# Nanobody variants against the Bridgettevirus head-to-tail adaptor

Target sequence: MADPVLATVEQLEARLGHTVDADRATALLEDASAIVRGYTRQYFSRVEDDVVTLRVDNGCVVLPQRPADKPTLIARADGSGVIGAASWWWTGMGVVELNPPAWLANGPTRRSRPVVGVTVTYSHGYEEIPGDVVAVVCQMVARVIEGTDTHGLRSESIDDYQYQLGGGIVSGAVALVPAEMHTLDRYRRRVGSARLR

Starting nanobody, numbered sequentially: EVQLLESGGGEVQPGGSLRLSCAASGFTFSDYWMSWYRQAPGKQREWVSVIFAAGITDYAESVKGRFTISRDNAKNTLYLQMSSLRAEDTAVYYCVRLPPYGAYIGTRQHAYWGQGTLVTVKP

This is the structural model for those sequences.
């Protein structure tokens, strides 16, 4: 199943300065988008009311996709109940904090168990993909297209392929190189993990 | 292919009752948590009620005591019995498939949404 591309054929063509075969460009954009998503662990594209099952860690739940809207539903992963809105609060920074009674399963049962997982429904991602992400995706694809377009002395060399592997991530014809990885690293940072008070 | 087909919406007077149905197909209905959401004009979607696979139910505070969620696993059908309806209950109501119990932590799940059925409470 193909996810939405993070950059359009039109955006690619604007950066190349010429038109390209739309079917080929779309396939390359899909490959580049998948690499970027894998590297950052971010989907970027807007998703309404996505559902995910997450670990509760010290009464906190970190939403994996950013930017995140306030959740519309939080339920215990074991199906024992919903955690009502009065029993958690939204930090606005991608973290939900559960009130202590809500994350300890001390109800009428004879046995107390910590809440280890919750299912969260929330909306996330960007209405417009950030410009640096678009630029990286377009650069990844443009390298492939312009390599083909310089056909005259274009080498069949394994050396070109091995150079792309020398510090990057490769999927099919498309590669993410270390400079592009550094551009994307700001999207890999964890929200609220090391400095919670 | 997963399908969720809501029915039972319509116009009703304040204090009246309606029963919404959602016919489910394309999956093992009994394994999934099922839910009702609603969206009033100009507002965000809001959660109304959930029924878990084991039959435990829960409700938003605004509808507790007035709405009852149920399911018939033999008929692959989810229900919402609505009573004591108020003007603020006017909304499009959506049947939603939520993940099954025991979903692996870290797994991305797609919520599956029906097309919705309109409930209008008129004075």
């Amino acid at each position: 199943m193909a996810d939405p591309v993070l950059a359009t054929v039109e955006q690619l063509e604007a950066r190349l300065g010429h038109t390209v075969d739309a079917d080929r460009a779309t396939a390359l954009l899909e490959d580049a988008s998948a690499i970027v998503r894998g590297y950052t662990r971010q989907y970027f594209s807007r998703v309404e009311d996505d559902v995910v099952t997450l670990r509760v860690d010290n009464g906190c739940v970190v939403l994996p996709q950013r930017p995140a809207d306030k959740p519309t539903l939080i339920a215990r992963a074991d199906g024992s109940g919903v955690i009502g809105a009065a029993s958690w609060w939204w930090t606005g920074m991608g973290v939900v904090e559960l009130n202590p009674p809500a994350w300890l399963a001390n109800g009428p049962t004879r046995r107390s168990r910590p809440v280890v997982g919750v299912t969260v429904t929330y909306s996330h991602g960007y209405e417009e993909i950030p410009g640096d992400v678009v630029a990286v995706v377009c650069q990844m694809v443009a390298r492939v297209i312009e390599g083909t377009d310089t056909h005259g002395l274009r080498s069949e060399s394994i050396d070109d392929y091995q150079y792309q592997l020398g510090g990057g991530i490769v999927s099919g014809a498309v590669a993410l190189v270390p400079a592009e990885m550094h551009t994307l690293d700001r999207y890999r940072r964890r929200v609220g993990s090391a400095r919670l008070r | 292919e997963v399908q969720l087909l809501e029915s039972g919406g319509g116009e009703v007077q304040p204090g009246g009752s309606l029963r919404l149905s959602c016919a489910a197909s394309g999956f093992t209905f009994s394994d999934y948590w099922m839910s009702w959401y609603r969206q009033a004009p100009g507002k965000q979607r809001e959660w109304v009620s959930v029924i878990f696979a084991a039959g435990i139910t829960d409700y938003a505070e605004s509808v507790k005591g007035r709405f009852t969620i149920s399911r018939d696993n033999a008929k692959n059908t989810l229900y919402l019995q609505m009573s004591s309806l108020r003007a603020e209950d006017t909304a499009v109501y959506y049947c939603v498939r939520l993940p099954p119990y025991g979903a692996y932590i870290g797994t991305r799940q797609h919520a599956y949404w029906g097309q919705g059925t309109l409930v209008t409470v008129k004075p």

All structures and outcomes described here are computed predictions of the binding interface, not measurements.

## CDR3 and CDR2 at the target's strands and loop

The first mutant carries R108N in the binder's CDR3, where the arginine lies against target Y43 and forms a salt bridge with target D50. Predicted binding is reduced, and R108 is retained. The mutant cannot be placed reliably, but a short, neutral side chain presumably forfeits the attraction to D50.

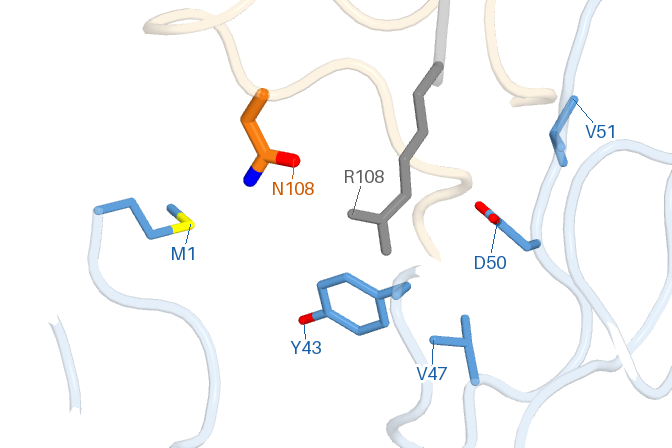
R108N overlaid on the earlier pose, with the old side chain gray, the new one orange and target residues, including Y43 and D50, blue. Here and below, any dashes link polar atoms that lie close in one sampled model; a bond that most other predictions lack is treated as absent in the text.

I56N changes a CDR2 residue that rests on target S80. The mutant is a better predicted binder and becomes the best design so far. N56 hydrogen-bonds to the backbone of target G79, suggesting that an amide suits this loop's available backbone better than a hydrocarbon does.

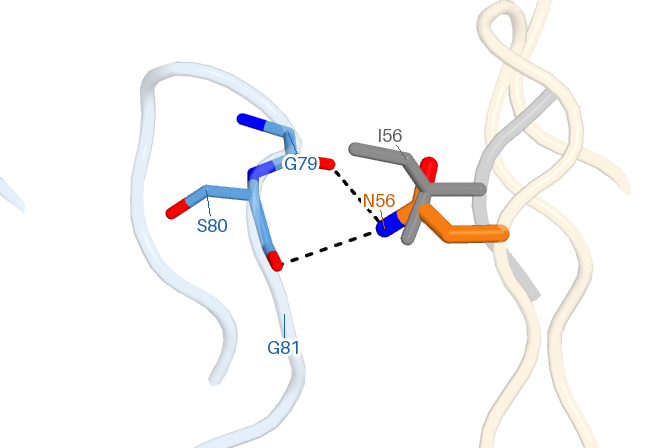
I56N beside target G79, S80 and G81.

F52N+I105Y replaces a CDR2 ring covering target A75, G79, G81 and V82, and a CDR3 residue touching target R55. The mutant is far inferior by the score and is dropped. No dependable pose emerges; lost ring packing or added tyrosine bulk could be responsible.

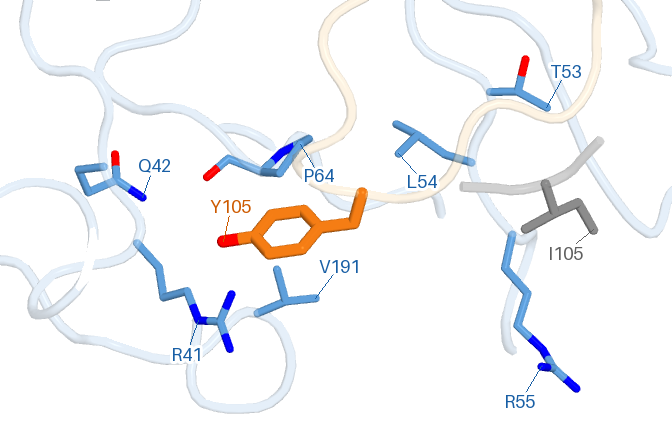
I105Y overlaid on the earlier pose, near target T53, L54 and R55.

In W33F+Q109R, the original CDR1 tryptophan contacts target A75, A77, G79 and T119, while the CDR3 glutamine shares a backbone hydrogen bond with target V51. Predicted binding is greatly reduced, and neither mutation is kept. The new arrangement is uncertain. A smaller ring may cover the patch less well, although the arginine could also contribute.

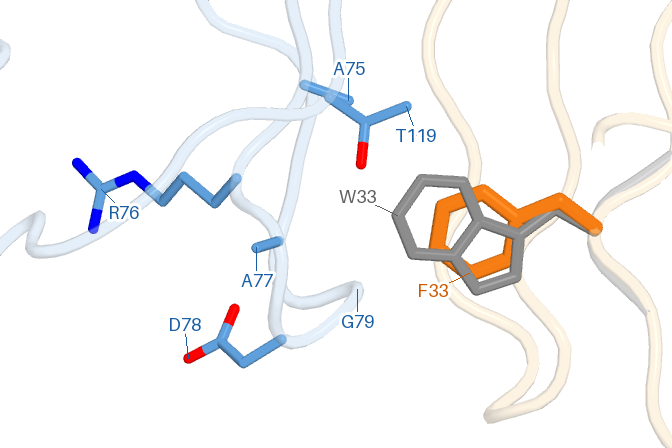
W33F overlaid on the earlier pose, near target A75, A77, G79 and T119.

R108L substitutes leucine for the arginine that lies against target D50 and pairs with its charge. This mutant is expected to be a much weaker binder and is set aside. Its contacts cannot be assigned, but as with asparagine, loss of the positive charge is a plausible cause.

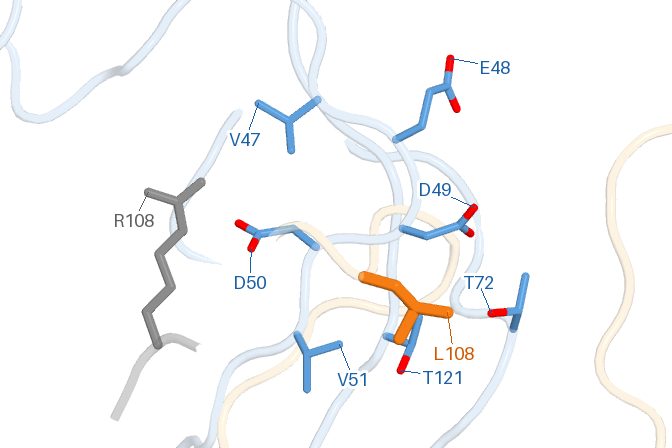
R108L overlaid on the earlier pose, near target D49, D50 and V51.

F52Q+I105R alters the binder's ring over target A75, G79, G81 and V82, and its isoleucine against target R55. The result is a far poorer predicted binder, which is discarded. With no reliable pose, two explanations remain open: glutamine may replace the flat ring poorly, or arginine may be repelled by target R55.

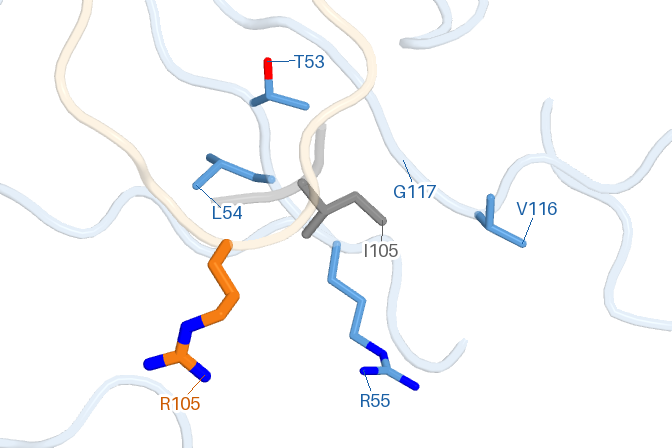
I105R overlaid on the earlier pose, near target L54, R55 and G117.

D58K+T107V reverses a CDR2 charge beside target V82 and changes a CDR3 residue whose backbone bonds to that of target T53. Predicted binding is sharply reduced, so both original residues stay. The complex is too uncertain to show whether the longer, positive lysine or the missing threonine hydroxyl matters more.

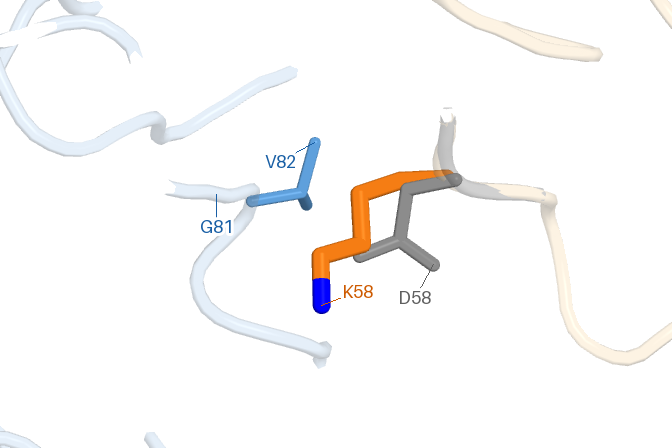
D58K overlaid on the earlier pose, near target G81 and V82.

## The interface rim and the CDR3 strand

V50I+Y104R changes two residues in marginal contact: V50 in CDR2 grazes target V82, and Y104 in CDR3 grazes target T53. The mutant is superior by the score, and both mutations are carried forward. I50 now also brushes target L73, R104 still only grazes target T53, and binder Y101 loses its packing against target D78. These small shifts do not clearly explain the gain or assign it to either mutation.

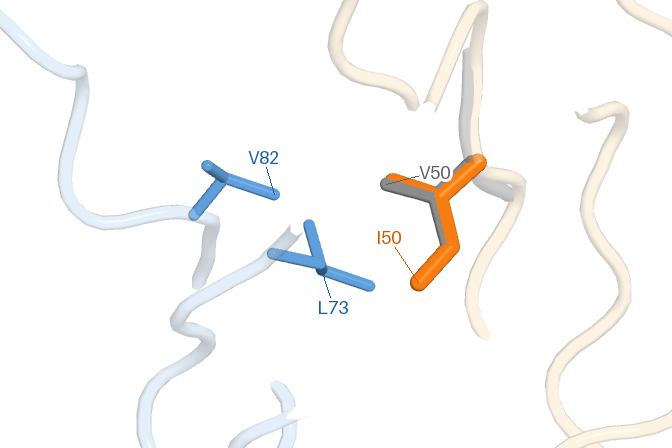
V50I beside target L73 and V82.

N56G+T57A shortens two CDR2 neighbours, of which N56 bonds to the target G79 backbone and T57 has no persistent contact. The mutant is expected to be a weaker binder than the best design so far and is not kept. Neither new residue engages the target steadily. The lost hydrogen bond is the likeliest cause, though an effect of T57A is not excluded.

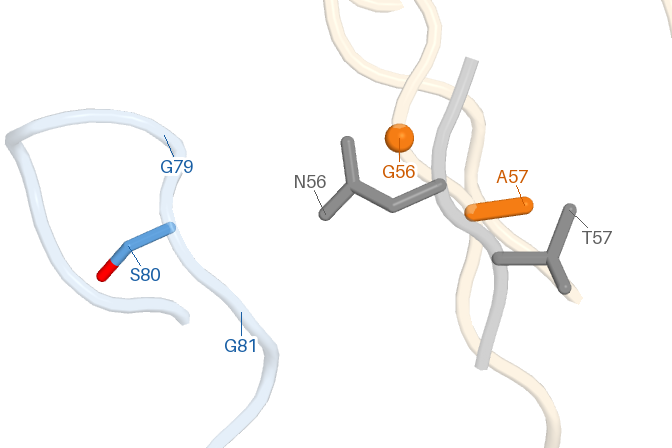
N56G+T57A beside target G79, S80 and G81.

R108K+Q109V alters the CDR3 residues that form the salt bridge to target D50 and the backbone bond to target V51. Predicted binding is essentially unchanged, and the pair is not adopted. K108 only skims target D50, and V109 skims target D50 and V51. Binder I105 loses target G117 and binder T107 its bond to target T53, while binder Y101 regains target D78. Lysine, unlike asparagine or leucine, preserves the positive charge, which may explain the tolerance.

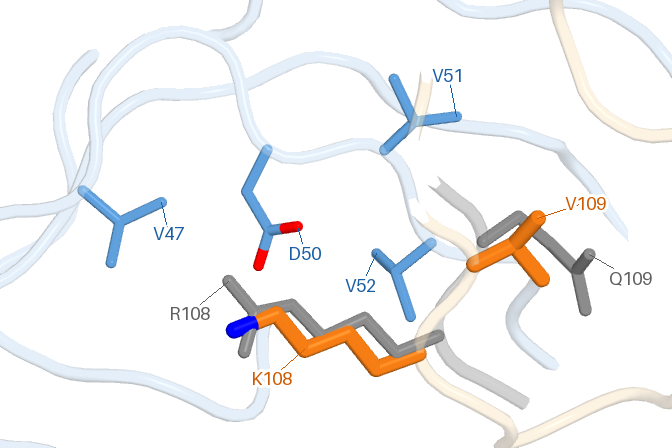
R108K+Q109V beside target D50, V51 and V52.

## Contacts around target A75, A77 and T119

F52I exchanges the ring lying on target A75, G79, G81 and V82 for a branched aliphatic group. The mutant is a much poorer predicted binder, so F52 remains. No trustworthy pose is obtained, but this single mutation suggests that hydrophobicity is not enough. A flat ring probably fits the glycine-rich surface better.

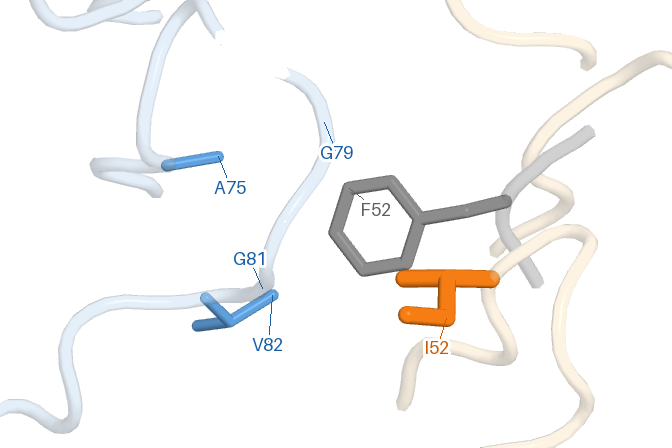
F52I near target A75, G79, G81 and V82.

P99R replaces a CDR3 proline that sits against target V51. Predicted binding is greatly improved, making this the best design so far. R99 hydrogen-bonds to the target A77 backbone and to target T119, against which it also packs. Binder R108 gains contact with target V52, and binder Q109 a hydrogen bond to target T53. Arginine appears to reach polar partners to which proline can donate no hydrogen bond.

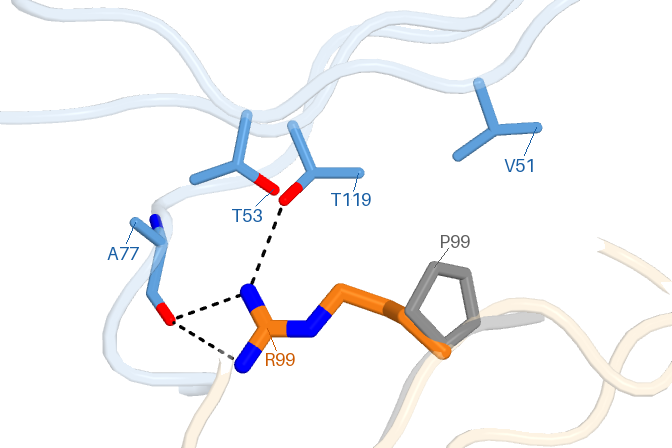
P99R among target V51, T53, A77 and T119.

I50V+H110P restores valine where isoleucine lightly touches target L73 and V82, and replaces a CDR3 histidine with no lasting target contact. The mutant is about equal by the score and is not carried forward. V50 grazes only target V82, and P110 makes no steady contact. Binder Y37 trades packing on target T121 for a hydrogen bond to target T72, while binder L98 and Q109 stop packing against target V51. The tolerance of valine hints that I50 contributes little here.

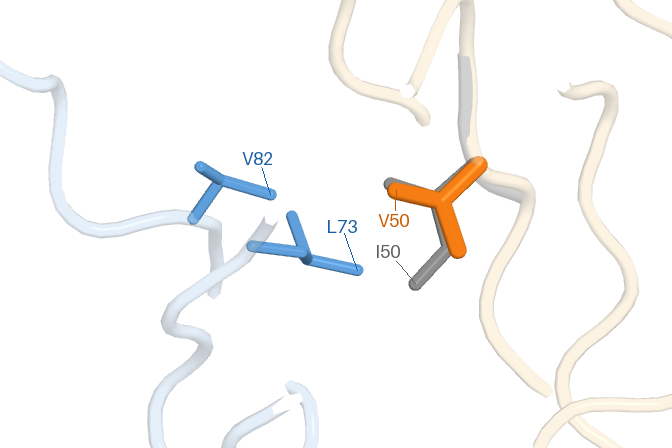
I50V beside target L73 and V82.

R99G removes the side chain that bonds to target A77 and T119. The mutant is expected to be a far weaker binder, and R99 is kept. G99 merely brushes target V51, binder L98 loses its packing there, and binder Y37 shifts from target T121 to T72. As with proline, the absence of arginine's reach and hydrogen bonds probably accounts for the deficit.

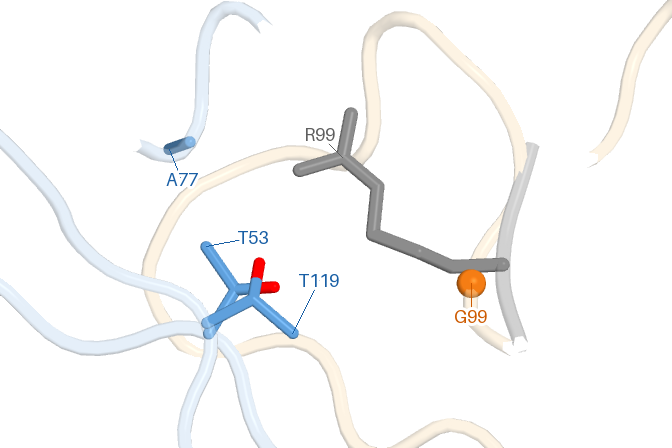
R99G among target T53, A77 and T119.

F52V+A111I shrinks the residue covering target A75, G79 and G81, and enlarges a CDR3 alanine touching target V51. It is far inferior by the score and is rejected. Although the pose is unresolved, loss of the ring could suffice, given F52I; crowding at binder position 111 is also possible.

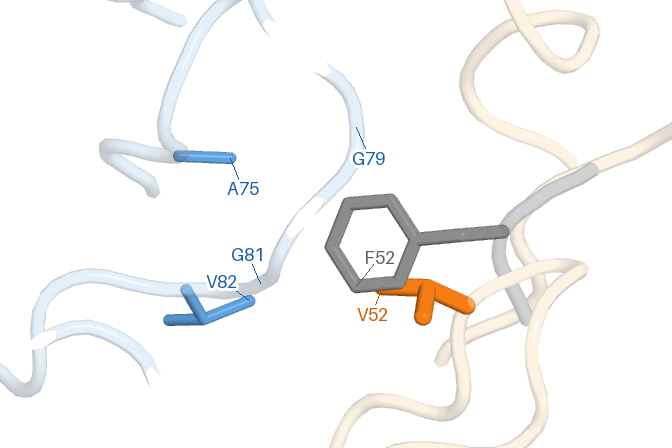
F52V near target A75, G79, G81 and V82.

## The CDR3 edge near target T53

R104K swaps one basic residue for another where the binder only grazes target T53. Predicted binding is about the same, and R104 stays. K104 makes equally slight contact, and binder Q109 gains packing against target V52. So peripheral a position probably distinguishes little between the two.

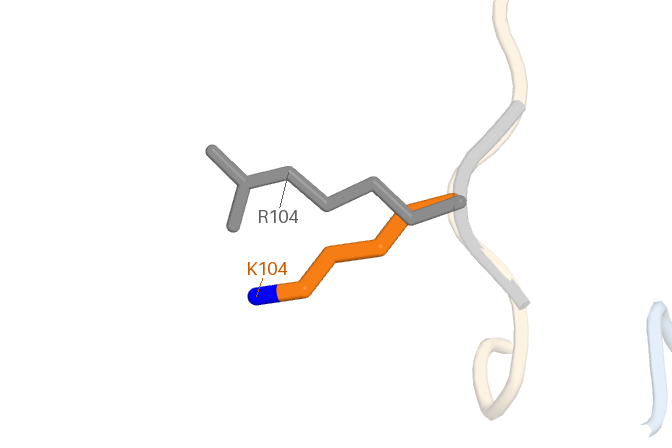
R104K, with no target residue close enough to be drawn.

## The interface as a whole

The best design overall carries V50I+I56N+P99R+Y104R. It is a far better predicted binder than the start, and its interface is modelled with confidence.

Final sequence: EVQLLESGGGEVQPGGSLRLSCAASGFTFSDYWMSWYRQAPGKQREWVSIIFAAGNTDYAESVKGRFTISRDNAKNTLYLQMSSLRAEDTAVYYCVRLRPYGARIGTRQHAYWGQGTLVTVKP

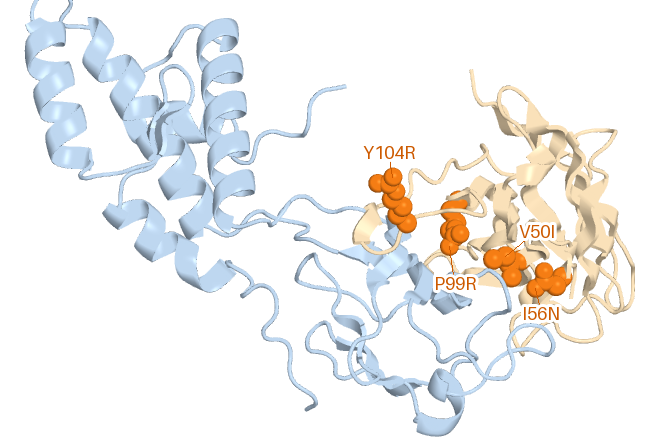
The final complex, with the target pale blue, the binder pale orange and side chains that differ from the start as orange spheres.

The predictions favor a binder whose CDR3 pairs with the target strand at V51 and T53 through the backbones of G106, T107 and Q109. Single mutations support four side-chain choices in the binder: a long hydrogen-bond donor, arginine, at 99 for target A77 and T119; a flat aromatic ring at 52 over target A75, G79 and G81; an amide at 56 for the target G79 backbone; and a positive charge at 108 near target D50.

Binder W33, D58, I105 and A111 also contact the target and are reasonable to keep, although each was changed only alongside another residue. The unvaried framework adds Y37 at target T121, W47 at target L73 and V82, and R45 and W113 at target D49. Binder positions 50, 104 and 110 appear more permissive. The predictions disfavor non-aromatic residues at 52, neutral residues at 108, glycine or proline at 99, and probably glycine at 56.